User: What surface does this minibinder cover on its target, an HTH rpiR-type domain-containing protein from Bacillus?

Target: MPGTRSGIGKIQASLNGLSPELRSIAEHILKHPQDVVHKSITELAEVTNSSEATIFRLCKHLGLQGFQDLKI

Starting binder: SREEVREVLVSYLRERLERIHRETGKLSEDEVETYAGIVIEKIDVYMERMSSYGDGEIERVLMNAIKAFLEVPKEGGLKAFDRAVEKVIRNN

Here is the predicted structure of the unmutated complex.
């Protein structure tokens, strides 16, 4: 299954190039990978004290089409 | 069909967001792309959750949610979209 494992690898590869805002979300995901599997984009925005737009921009920065690609 | 419903909803959303960008400038070109992408994902997720609903009801509910989103189309609108759909799903 390339989804979650692929997303984790993309996050790790990009971490040092992320703005502080995007890196904060990326670090949360690395520490709590089950949140990507179980949370909606809205719920993830809440627990990271961020916005759905910021999470979506992280996904695009990683070369994904959106948050659903990260969950898979 | 569900694909026809999806196409109607997505086309409406994109046209209205582009119009907001062109006519008001309240959304940048990048913001149009970002928020369209987010709402399209929500449409797909909610259509899956509404798999037991008829096509007409899905179209009606999600169109109303799009219109709610468009009132204040950034983060506030995303919340309005979710509230509009969840009100229907929760009551059903």
């Amino acid at each position: 299954m390339p989804g979650t494992r692929s997303g984790i690898g993309k996050i790790q590869a990009s971490l040092n190039g992320l703005s502080p805002e995007l890196r904060s979300i990326a670090e949360h995901i690395l520490k709590h990978p089950q949140d990507v599997v179980h949370k909606s984009i809205t719920e993830l925005a809440e627990v990271t004290n961020s916005s759905e737009a910021t999470i979506f921009r992280l996904c695009k920065h990683l070369g994904l089409q959106g948050f659903q690609d990260l969950k898979i | 069909s569900r694909e026809e419903v999806r196409e109607v909803l997505v086309s409406y959303l994109r046209e209205r967001l582009e119009r907001i960008h062109r006519e008001t400038g309240k959304l940048s070109e990048d913001e149009v792309e970002t928020y369209a992408g987010i709402v399209i994902e929500k449409i797909d997720v909610y259509m899956e959750r509404m798999s037991s609903y008829g096509d007409g009801e899905i179209e009606r509910v999600l169109m109303n949610a799009i219109k709610a989103f468009l009132e204040v189309p950034k983060e506030g609108g995303l919340k309005a979209f979710d509230r509009a759909v969840e009100k229907v799903i929760r009551n059903n």

Model: It covers a mostly helical patch that includes target T42, the stretch from S51 to F56, and G66 to Q68. The 92-residue binder lays its second and fourth helices against it. All structures and effects described here come from computation, with none measured by experiment. Each mutant is compared with the template, meaning the best design so far.

User: Binder E41 hydrogen-bonds to the backbone of target F67 and Q68, E75 to that of target E52 and A53, and L78 rests against E52. Could E41I/E75T/L78F boost predicted affinity?

Model: No, it is predicted to reduce binding greatly. No reliable bound arrangement emerges. Losing the glutamates' backbone bonds is a plausible cause, though the substitutions are not separated here.

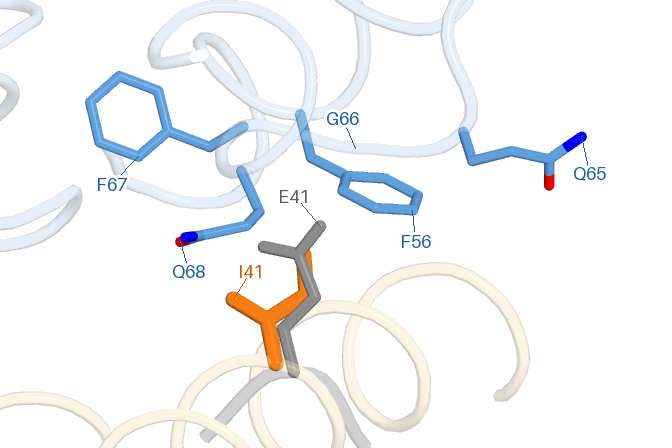
Binder E41I beside target F56 and Q65 to Q68, with the old side chain gray, the new one orange and target residues blue. Each close-up shows one of several predicted models, with close polar atoms joined by dashes; the discussion ignores those that don't recur across predictions.

User: Binder V61, in helix 3, has no stable target contact. If we introduce V61A, should we expect improvement?

Model: No, expect no meaningful change. Alanine does not engage the target either, and the template stays.

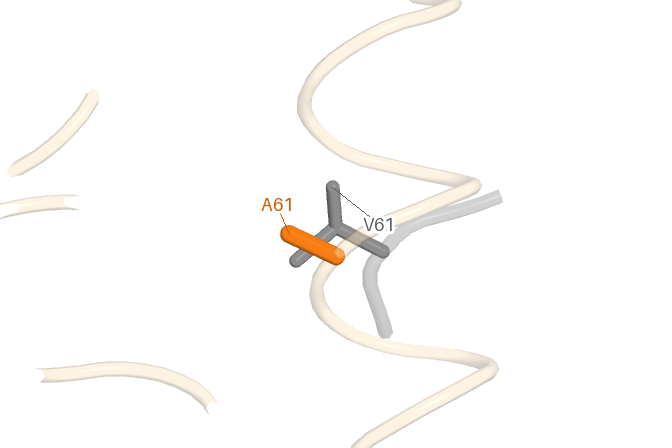
Binder V61A, with no target residue near enough to draw.

User: Binder E31, in helix 2, also lacks a stable contact. Does E31D hurt predicted binding?

Model: No, it is predicted to help greatly, and this mutant becomes the template. D31 forms a salt bridge with target R57, which also gains a bridge from binder D30 and packing from binder T34. The charge is unchanged, so the shorter side chain probably positions its carboxylate better.

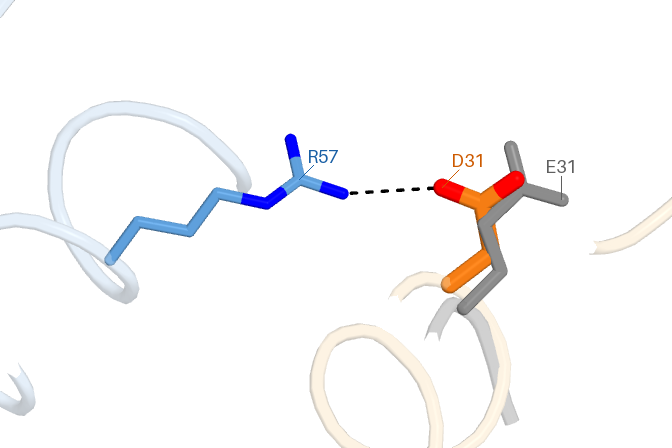
Binder E31D beside target R57.

User: Binder D31 now pairs with target R57, E33 grazes target F56 and K60, and E75 holds the target backbone. Could D31A/E33M/E75K strengthen modelled binding?

Model: No, it is expected to weaken it sharply, and the binder cannot be placed with confidence. Removing the salt bridge and reversing the charge at position 75 may both contribute.

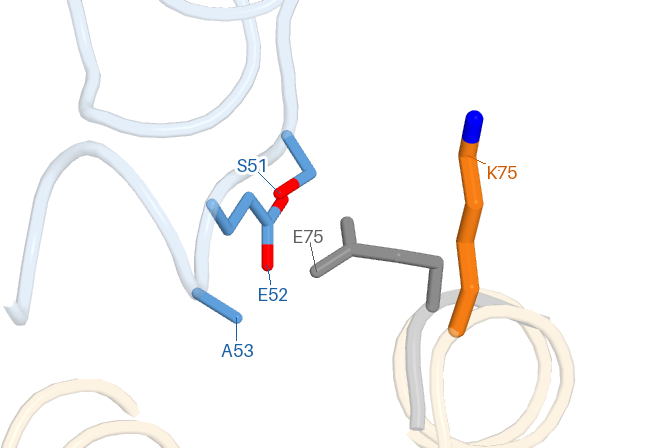
Binder E75K beside target S51, E52 and A53.

User: If we introduce E41H/E75R/L78M, replacing the binder's backbone-bonding glutamates and its leucine against target E52, should it improve?

Model: No, expect a steep decline, with no dependable pose. Neither histidine nor arginine reproduces a carboxylate, which may be what those stretches of target backbone need.

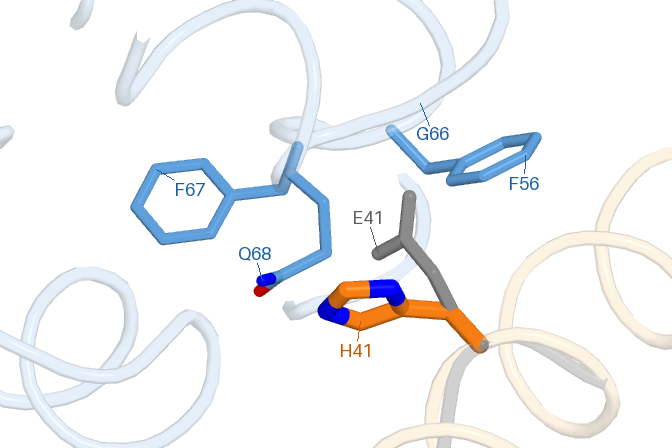
Binder E41H laid onto the earlier design's pose, beside target F56, G66, F67 and Q68.

User: Binder D30 pairs with target R57, while E33 brushes target F56 and K60, and V45 brushes target Q68. Does D30N/E33R/V45M hurt computed binding?

Model: Yes, predicted binding suffers badly, and the docking is uncertain. Removing acids and adding an arginine near the target's basic R57 and K60 could spoil the charge match.

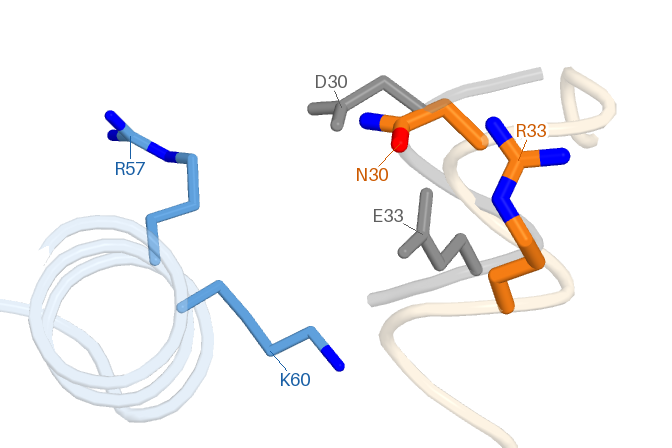
Binder D30N/E33R beside target R57 and K60.

User: In the template, binder D82 on helix 4 sits near the like charge of target E52. Could D82N boost predicted affinity?

Model: No, binding is expected to stay level. N82 removes that charge and hydrogen-bonds to target T42, but without evident benefit, so the template keeps D82.

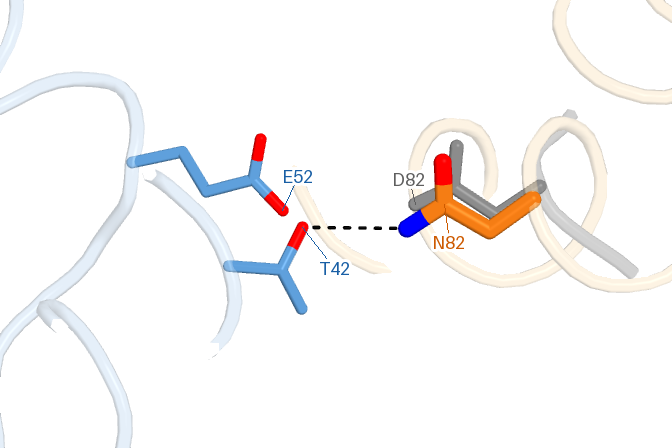
Binder D82N beside target T42 and E52.

User: Binder E41 lies against target G66 to Q68, while L78 and D82 sit by target E52. Should we expect improvement from E41R/L78I/D82M?

Model: No, expect a large decline. No convincing complex forms in the prediction, perhaps because arginine cannot accept the backbone hydrogen bonds as glutamate does.

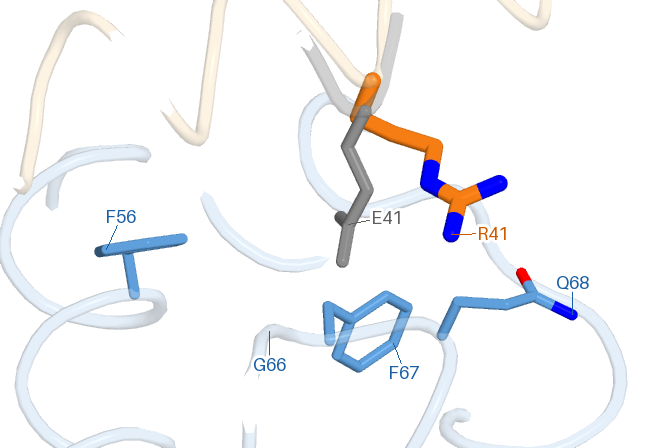
Binder E41R beside target F56, G66, F67 and Q68.

User: Does D31K/E41G/L78N hurt modelled binding, given that these binder positions meet target R57, the F67 and Q68 backbone, and E52, respectively?

Model: Yes, it is predicted to hurt severely, leaving no trustworthy pose. Lysine may repel target R57, glycine has no side chain to reach the backbone, and asparagine offers less nonpolar surface than leucine.

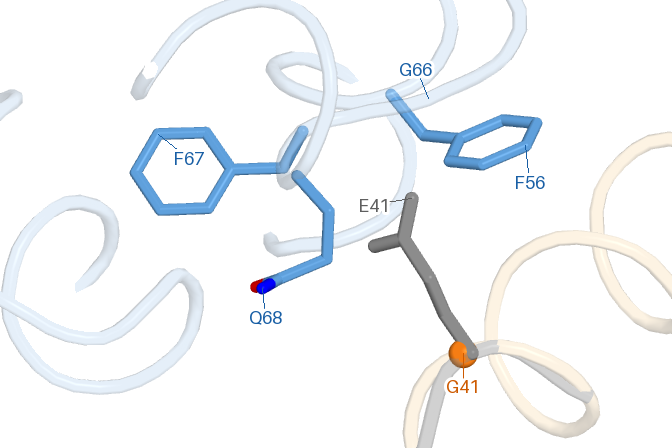
Binder E41G laid onto the earlier design's pose, beside target F56, G66, F67 and Q68.

User: Binder Y53, in a loop, and K87, in helix 4, have no lasting target contacts, and D82 lies near target E52. Could Y53L/D82N/K87S boost computed affinity?

Model: Yes, it is predicted to boost binding, and all three substitutions join E31D in the template. N82 hydrogen-bonds to target T42, while L53 and S87 make no stable contact. Since D82N alone is about neutral, the contacts do not explain the gain.

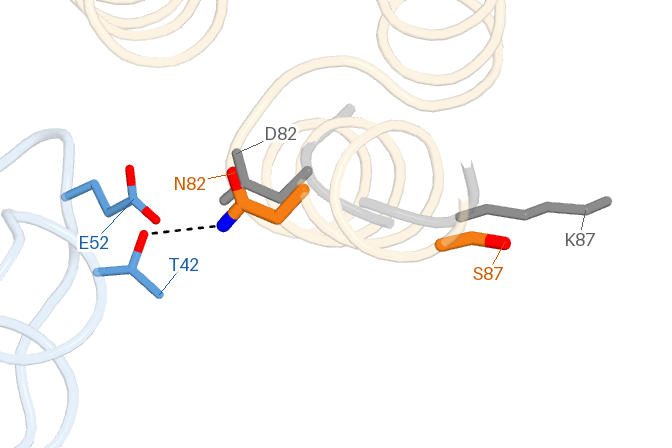
Binder D82N/K87S with target T42 and E52.

User: Binder V72 is a loop residue with no regular partner on the target. If we introduce V72N, should we expect improvement?

Model: No, expect much the same binding. Asparagine finds no partner either, and is not carried forward.

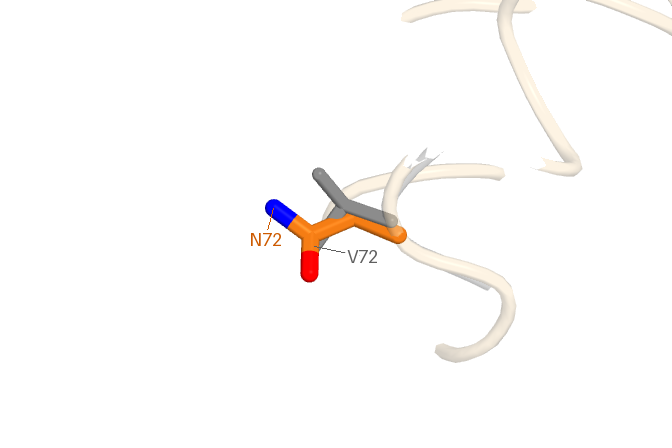
Binder V72N, with no target residue near enough to draw.

User: Binder Y35 rests on target A53, I38 on target E52 and F56, and N82 bonds to target T42. Does Y35E/I38M/N82E hurt predicted binding?

Model: Yes, computed binding falls steeply, with no well-defined placement. The new glutamates may be repelled by target E52, and the nonpolar packing of helix 2 may suffer too.

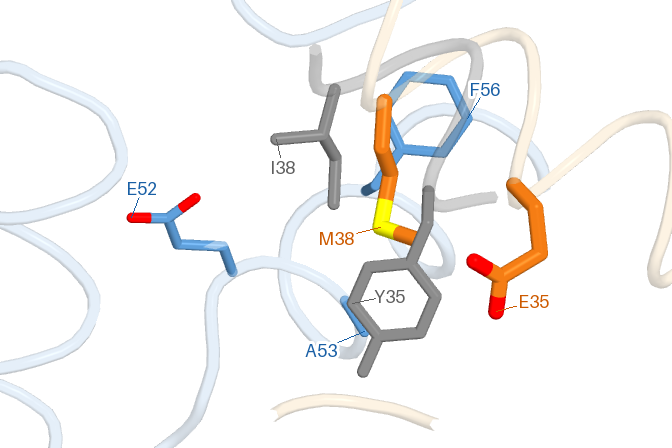
Binder Y35E/I38M beside target E52, A53 and F56.

User: Binder E3, in helix 1, makes no consistent target contact. Could E3R strengthen modelled binding?

Model: No, predicted binding stays level, and the template keeps E3. Arginine makes no stable contact either, so the charge reversal is probably too remote to matter.

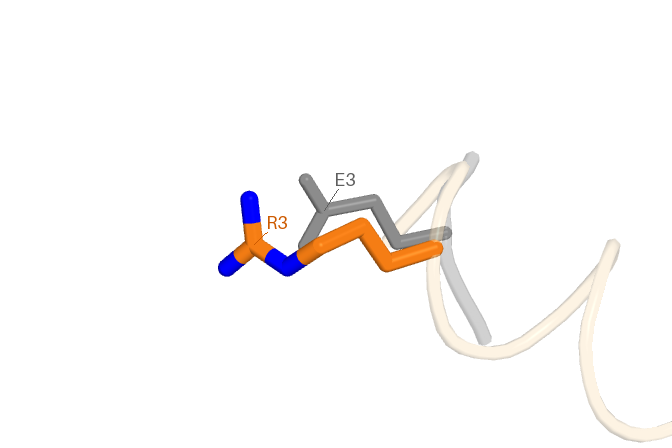
Binder E3R, with no target residue near enough to draw.

User: Binder T34 nestles against target A53, F56 and R57, hydrogen-bonding to the last. E41 holds the target backbone, and L78 touches target E52. Should T34D/E41N/L78Y improve the binder?

Model: No, expect a major decline, with no credible bound structure. Aspartate may fit poorly in threonine's packed site, asparagine may fall short of the backbone, and tyrosine may be too bulky.

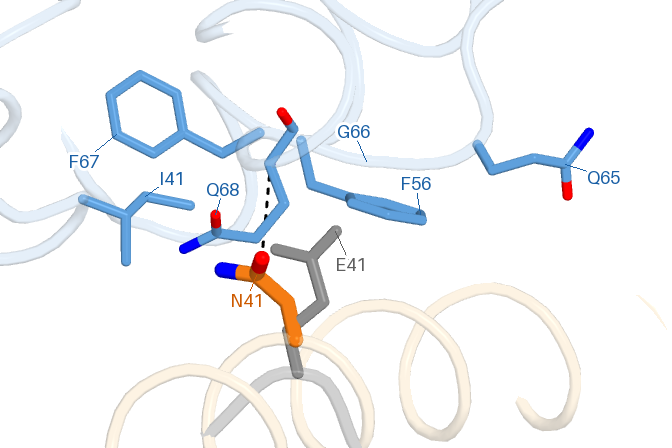
Binder E41N beside target I41, F56 and Q65 to Q68.

User: Binder I38 touches target E52 and F56, E75 bonds to the backbone of target E52 and A53, and N82 to target T42. Does I38L/E75R/N82S hurt predicted binding?

Model: Yes, modelled binding is far weaker. L38 still packs against target E52, A53 and F56, but R75 only skims target S51, S82 has no stable contact, and binder K42 loses its bond to T42. The lost hydrogen bonds seem a likelier cause than the packing.

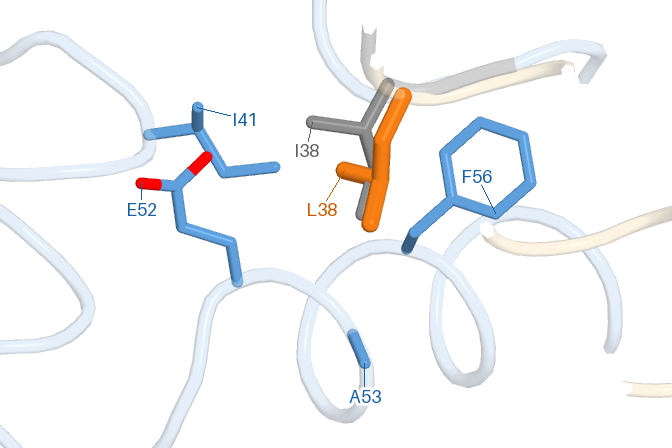
Binder I38L beside target I41, E52, A53 and F56.

User: Binder E75 lies against target S51 and E52, and its backbone bonds bring it near E52's negative charge. Could E75T alone boost computed affinity?

Model: No, it is expected to reduce binding. The shorter threonine keeps no steady contact, suggesting that glutamate's hydrogen bonds and packing outweigh the repulsion.

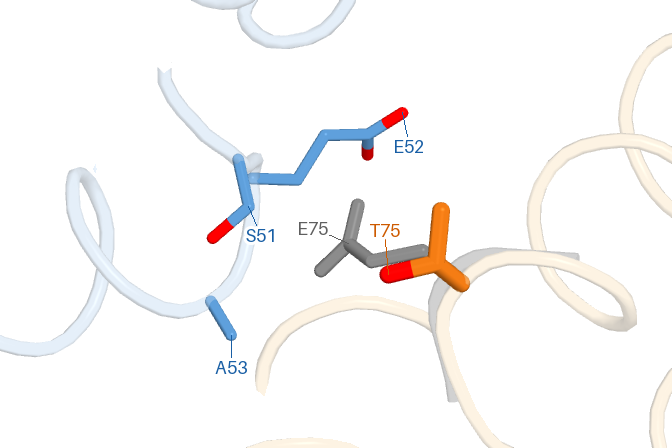
Binder E75T beside target S51, E52 and A53.

User: Binder D31 forms a salt bridge with target R57. If we introduce D31N, should we expect improvement?

Model: No, expect a decline. N31 does not hold R57, and binder T34 loses its packing against target F56. Asparagine has aspartate's size and glutamate has its charge, yet both fare worse, so this position seems to need the two properties together.

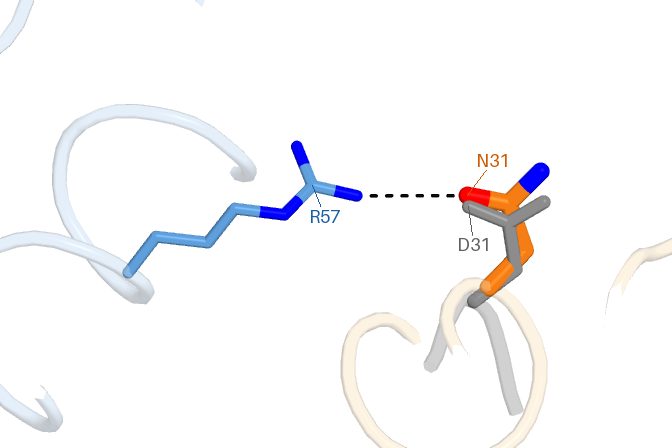
Binder D31N beside target R57.

User: Binder D30 pairs with the same target arginine. Does D30S hurt modelled binding?

Model: Yes, the predicted loss is large. Serine has no lasting contact, and binder T34 no longer packs against target F56 or R57. The salt bridge probably helps seat this part of helix 2.

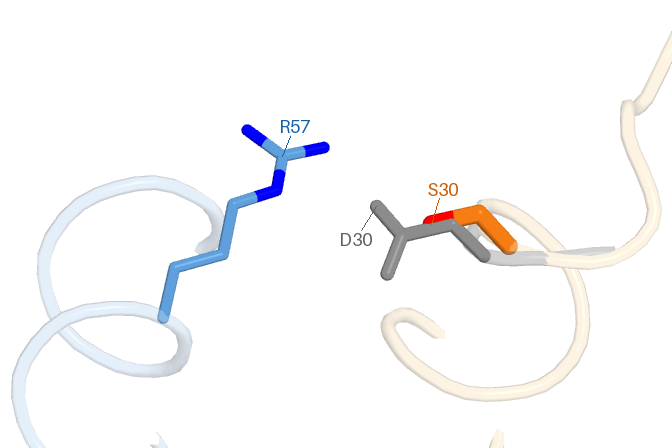
Binder D30S beside target R57.

User: Binder E41 rests against target G66 and Q68 and bonds to the F67 and Q68 backbone. Could E41T boost computed affinity?

Model: No, predicted binding drops greatly. Threonine only brushes Q68, and the backbone bonds disappear. Target F67 and Q68 begin a helix, where exposed amide groups suit a carboxylate, so glutamate's reach and charge probably both matter.

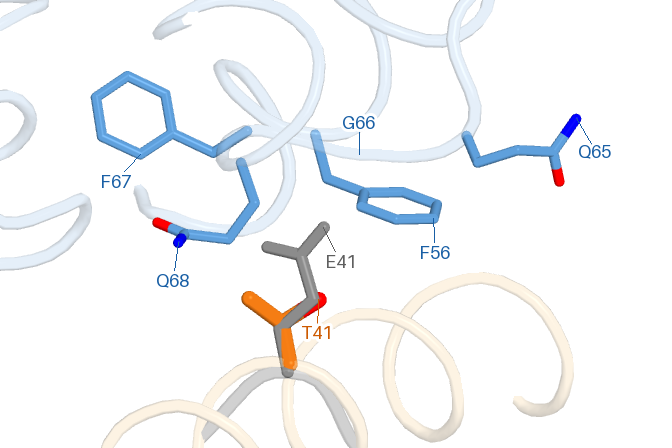
Binder E41T beside target F56 and Q65 to Q68.

User: Which design comes out best overall?

Model: The template carrying E31D/Y53L/D82N/K87S. It is predicted to bind far better than the starting binder, and its interface is modelled with confidence.

Final binder: SREEVREVLVSYLRERLERIHRETGKLSEDDVETYAGIVIEKIDVYMERMSSLGDGEIERVLMNAIKAFLEVPKEGGLKAFNRAVESVIRNN

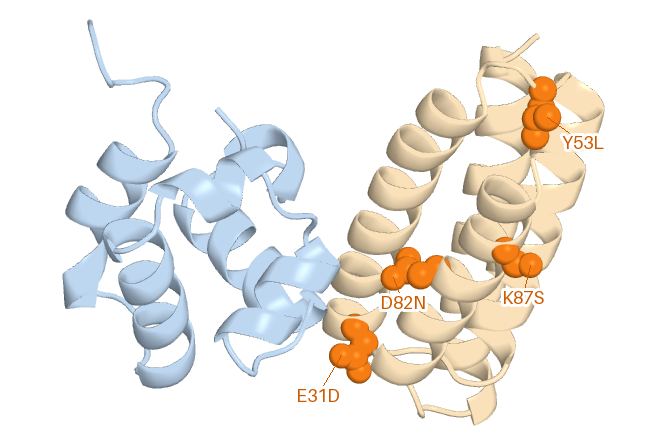
The final complex, with the target pale blue, the binder pale orange and side chains that differ from the start as orange spheres.

User: What does this target want from a binder?

Model: The predictions favor well-placed acidic side chains. Binder D30 and D31 pair with target R57, E41 reaches the backbone of target F67 and Q68, and E75 reaches that of target E52 and A53. Single substitutions at each lower predicted binding, most heavily D30S and E41T.

Around them, the favored design packs binder T34, Y35, I38 and L78 against the target helix running through E52 to R57, and V45 against target Q68. Binder K42 pairs with target E52 and, like N82, hydrogen-bonds to target T42. The need for these exact side chains is less certain: K42 is never varied, D82N alone changes little, and the others change only in combinations.

The predictions argue against neutralizing or reversing the key acids, shortening the glutamates at binder positions 41 and 75, or lengthening the aspartate at 31. Single substitutions away from the interface, at binder positions 3, 61 and 72, make little predicted difference.